A site that mixes exposed strand backbone, hydrophobic side chains and several positive charges poses a chemical problem: a binder must cover the greasy parts without stranding polar groups away from water. Here that site belonged to a DUF192 domain-containing protein from Haloferacales.

The target sequence was: MRRRQLMATLACGLPVVLAGCQTDSSTDDDVANETNDSSEFAAAKQSTIEDLDPEWPTGPYASYETTPVVVRGDDGELRGAVLAAVADTGSKKRLGLSAAESMPADGGMLFPYDEVREHTYIMPNMSFGLDIIFADADGVITEIHNAPEPGPDESGANQQYTGRGQYVFEVNYKWTATNNVSVGDRLIFER

The 65-residue minibinder began as: MPVIKILKDEDGRYYYKRDGELIELEEDEEKERFSGKDKNGKLVIEAERFSDDPDYAQVTPLYLQ

Every structure and outcome below reflects a prediction model's view of the interface, not a laboratory measurement. Each variant was compared with its parent sequence, the best design up to that point, and its substitutions were carried forward only if it did better.

The first variant combined V3I and L64F. Binder V3 paired its backbone with target T120 and rested against T120 and I122, while binder L64 lay against target G90, K93 and R94. The pair seemed to hurt predicted binding badly. No reliable pose emerged, so contacts could not explain the loss.

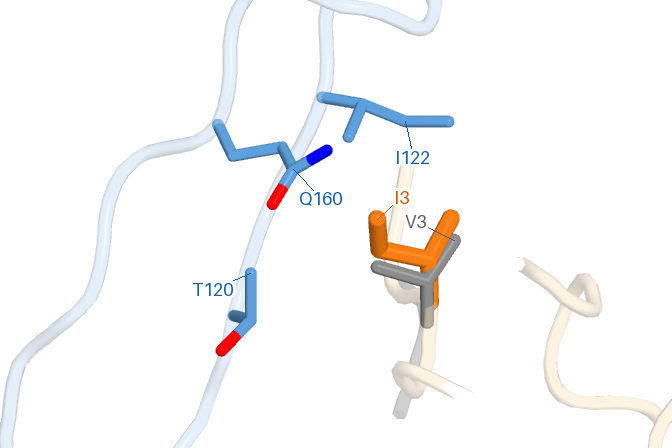
V3I is shown with the old side chain gray, the new one orange, and target T120, I122 and Q160 blue. Only one of the repeated predictions is pictured each time, with dashes for its possible hydrogen bonds; a bond that most other predictions lack is treated as absent in the text.

V3F changed the same valine, alongside R18D, which replaced an arginine lying near the like charge of target R117. Binding-wise, the variant was predicted to be severely impaired. F3 reached target Q160 and D18 formed a salt bridge with R117, but the binder shifted and its D19 lost that same partner. The rearrangement may have cost more than the new contacts repaid.

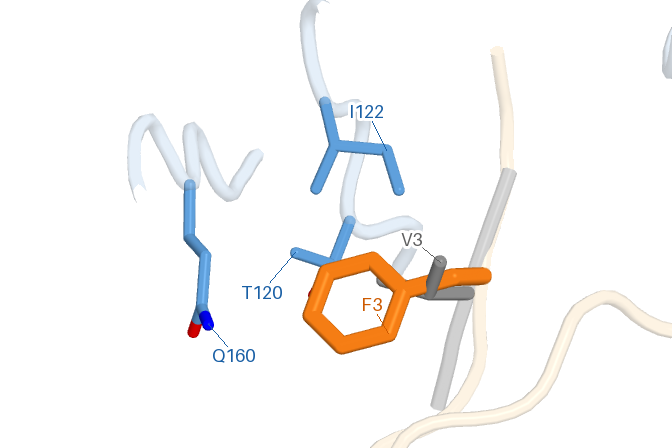
V3F is shown beside target T120, I122 and Q160.

V3H came with D52Y, at a loop position that grazed target S155 and A157. The target was expected to find this variant a far looser partner. It could not be placed with confidence; a polar ring may suit target I122 poorly, but D52Y could equally have been responsible.

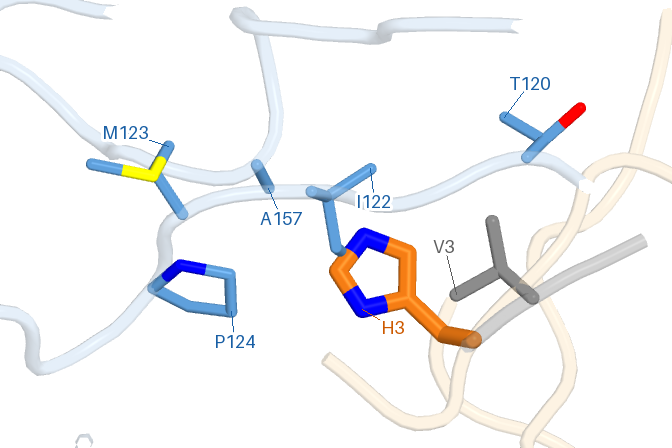
V3H, laid onto the parent's pose, is shown near target T120, I122 and P124.

R18I removed the charge near target R117, and P61K replaced a loop proline nestled against target G90, S91 and R94. In the prediction, this variant performed far worse than the parent sequence. Its pose was uncertain, though a lysine beside R94 would plausibly be repelled.

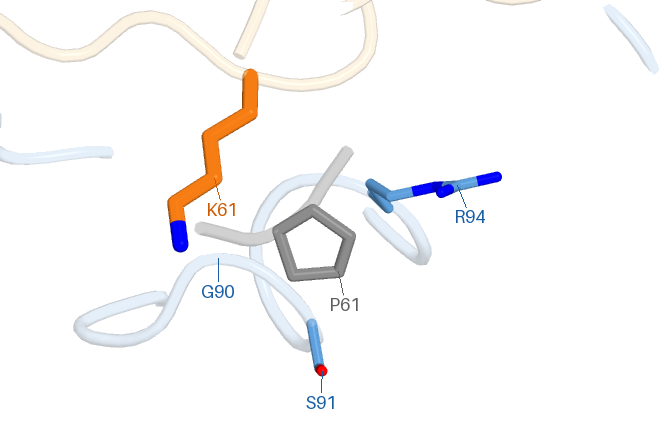
P61K, laid onto the parent's pose, is shown with target G90, S91 and R94.

F50L shrank a loop residue that lay against target I122, P124 and A157, and T60S trimmed one that brushed target R94. In computed binding, the pair was an improvement and became the parent sequence. L50 only skimmed I122 and A157, S60 still brushed R94, and binder L64 gained contact with target Y113. Smaller side chains may have let the binder settle better, although neither was tested alone.

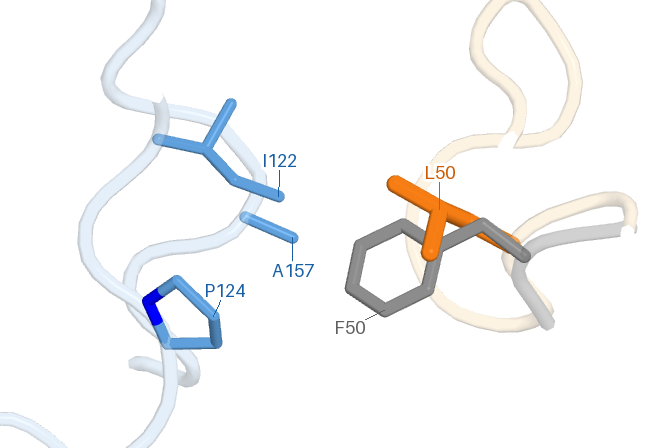
F50L is shown beside target I122, P124 and A157.

L50Y returned a ring to that lightly touching position, and R18W replaced the arginine near target R117. This was modelled as an affinity-reducing change. Y50 pressed against target I122 and A157, but W18 found no steady partner and binder D19 lost its bridge to R117, which perhaps outweighed the added packing.

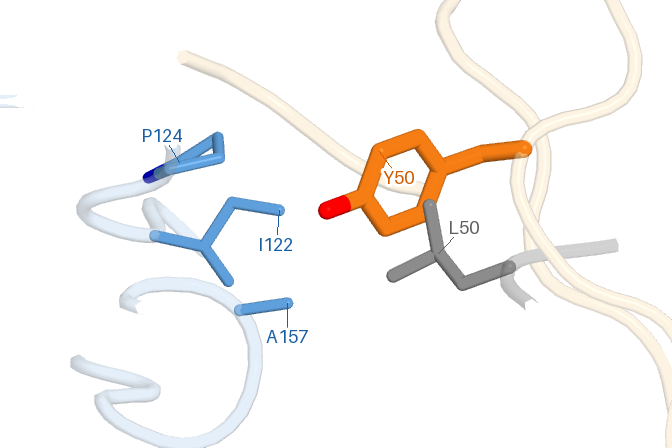
L50Y is shown with target I122, P124 and A157.

V59H altered a strand residue grazing target R94, and Q65R replaced the terminal residue, whose backbone hydrogen-bonded to that of target D114. Together they appeared to damage predicted binding greatly. H59 made no lasting contact, R65 merely brushed target D88, and binder L64 left target Y113, suggesting that the tail had lost its anchor.

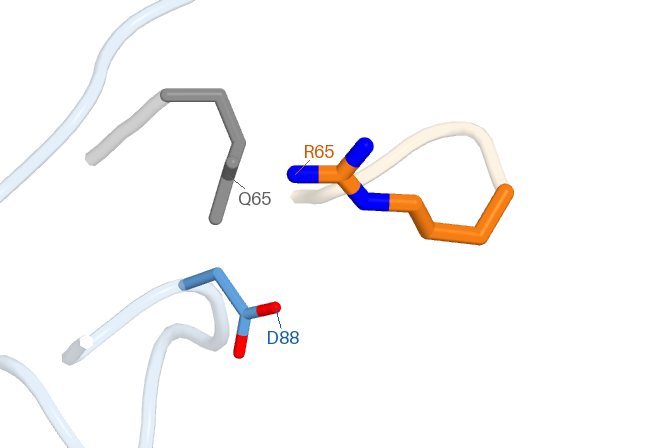
Q65R is shown near target D88, with the parent laid onto the new pose.

M1W enlarged a residue that paired backbones with target I122 and touched I122 and P124, while P61H replaced the proline against target G90, S91 and R94. Modelled binding was heavily impaired. No dependable pose resulted, so crowding by either ring remained a guess.

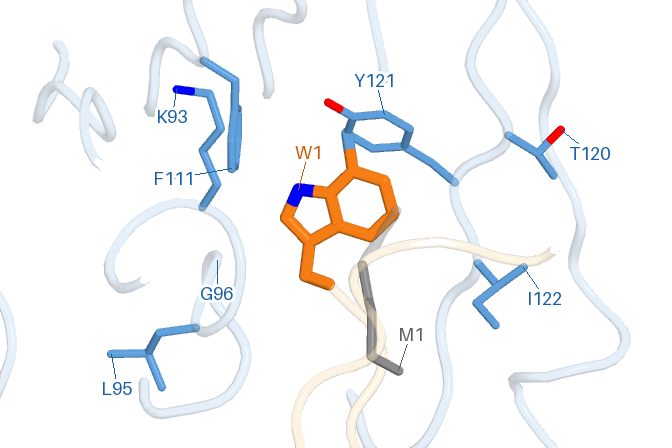
M1W is shown among target K93, F111, Y121 and I122.

R18E reversed the charge near target R117, and Q58Y replaced a strand glutamine that lay against target R94 and hydrogen-bonded to it. The prediction made this binder a much looser partner. It moved, with E18 bridging to R94 and Y58 meeting target I122, P124 and A157, while binder D19 and E48 lost their salt bridges. The new acid may have competed with E48 for R94.

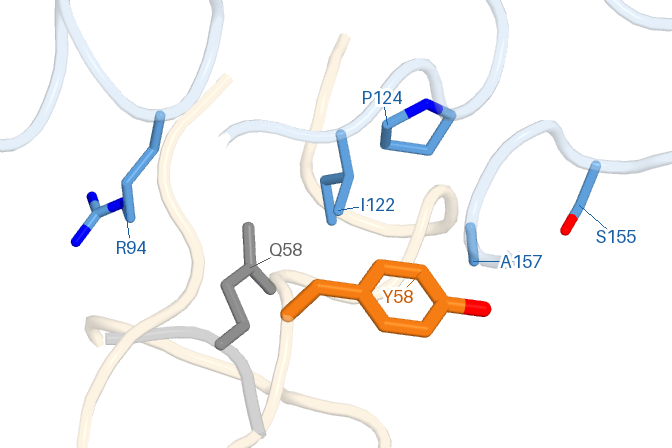
Q58Y is shown with target R94, I122, P124 and A157.

Q58Y was then paired with P2I, replacing a proline that sat against target K93 and Y121. Against the target, the variant was predicted to fare far worse than the parent sequence. No trustworthy pose was available to explain why, though the shared tyrosine was now a suspect.

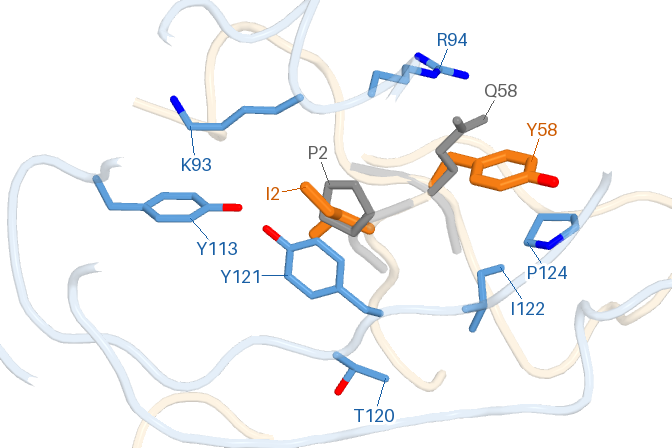
P2I and Q58Y are shown near target K93, R94, Y121 and I122.

P2K changed that proline again, and R18Q neutralized the arginine near target R117. In terms of predicted binding, this was a large step backward. K2 kept target Y121 and hydrogen-bonded to target H119 but left K93, possibly through charge repulsion. Q18 only grazed target R117 and E118, and binder L64 lost target Y113.

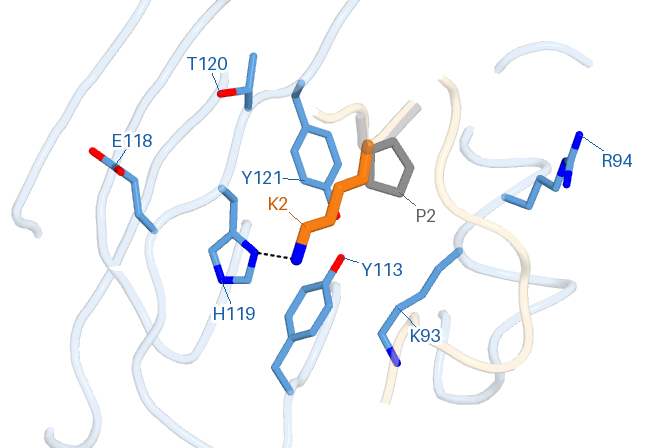
P2K is shown with target K93, H119 and Y121.

Y56T shortened a strand residue resting on target Q160, and P61F replaced the proline beside target G90, S91 and R94. Computed affinity fell sharply, and the pose was unresolved. Every replacement of P61 had now accompanied this result, hinting that its compact, rigid ring mattered.

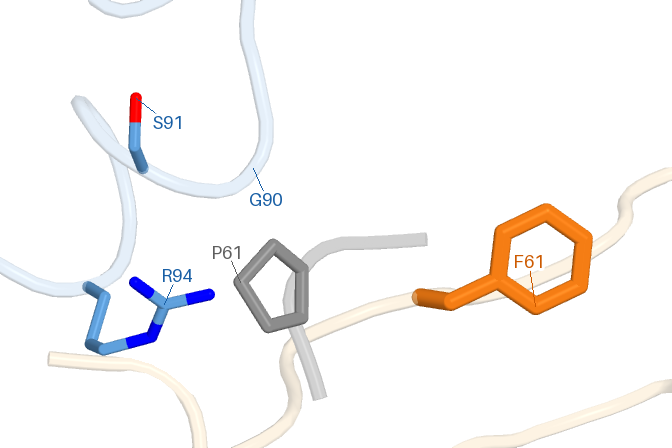
P61F is shown beside target G90, S91 and R94.

D19S removed the loop acid bridging target R117 and R164, and Q65N shortened the residue bonded to target D114. The pair seemed to hurt modelled binding. N65 kept that backbone bond and added one to R117, but S19 had no steady contact, making the lost salt bridges the likelier cause.

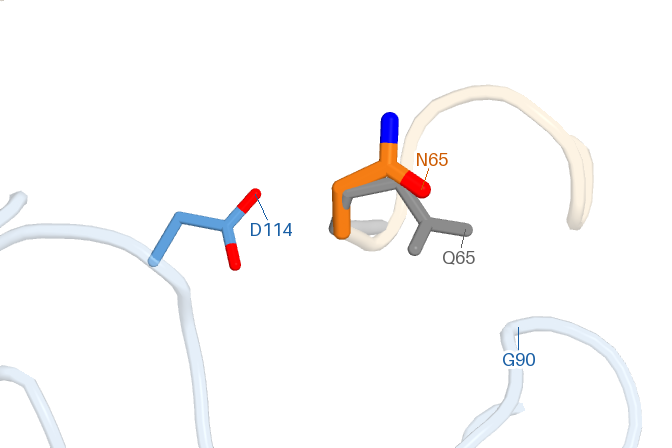
Q65N is shown near target G90 and D114.

D53S replaced a loop aspartate hydrogen-bonded to target Q160, and Q58A cut back the glutamine bonded to target R94. Predicted binding was greatly improved, and this variant became the parent sequence. S53 kept the Q160 bond while touching target A157 and hydrogen-bonding to its backbone. A58 scarcely reached R94, but binder M1 now met that arginine, the backbone of binder V59 bonded to it, and binder R18 leaned on target R117. The smaller residues probably allowed a closer fit, though their contributions could not be separated.

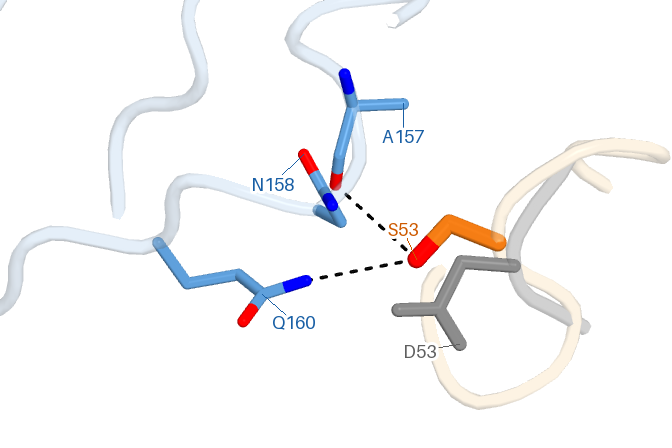
D53S is shown with target A157, N158 and Q160.

On this background, V3I and R18D replaced the valine against target T120 and I122 and the arginine against target R117. The target was expected to find the variant a far weaker partner. No credible pose remained to show why, though both substitutions had featured in earlier losses.

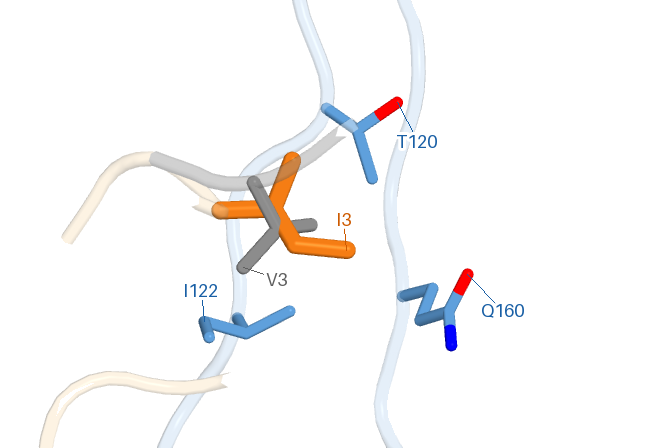
V3I is shown beside target T120, I122 and Q160.

M1P replaced the methionine touching target R94, I122 and P124, and A58Y enlarged the alanine grazing R94. In the model, this variant performed far below the parent sequence. P1 preserved the methionine's contacts, but Y58 engaged target Q160, the binder shifted, and its R18 and D19 both let go of target R117. The tyrosine's bulk may have forced the move.

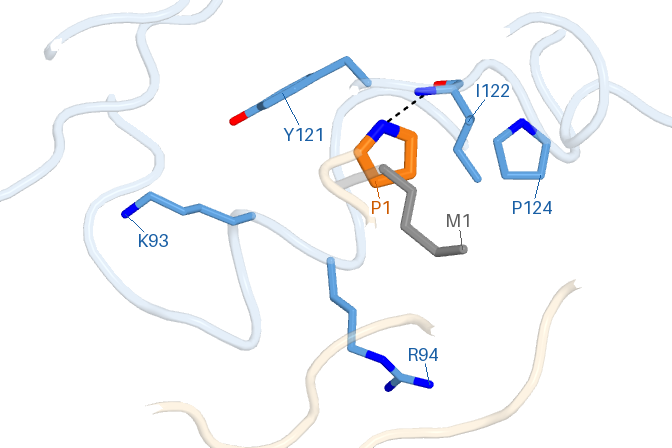
M1P is shown with target R94, I122 and P124.

The best design carried F50L, D53S, Q58A and T60S. It had a confidently modelled interface and was predicted to bind far better than the starting design.

Its sequence was: MPVIKILKDEDGRYYYKRDGELIELEEDEEKERFSGKDKNGKLVIEAERLSDSPDYAAVSPLYLQ

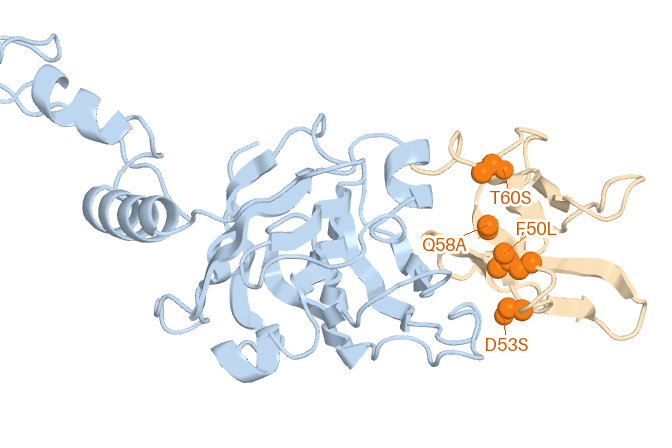
The whole final complex is shown with the target pale blue, the binder pale orange, and the substituted side chains as orange spheres.

The predictions favored a binder whose first strand paired with the backbone of target T120 and I122, using the modest hydrophobic side chains of M1, P2 and V3. They favored acids at binder positions 19, facing target R117 and R164, and 48, facing target R94. Binder P61 and L64 covered the target helix around G90 and R94, binder Y56 rested on target Q160, and the backbone of binder Q65 held target D114. Smaller residues were preferred in pairs: leucine at 50 with serine at 60, and serine at 53 with alanine at 58.

Because substitutions always came two at a time, the warnings remained inferences. The predictions disfavored enlarging binder V3, putting tyrosine at 58, replacing P2 or P61, and removing the D19 charge. Even binder R18, despite its like-charged neighbor on the target, seemed best left alone, since every variant that replaced it fared worse.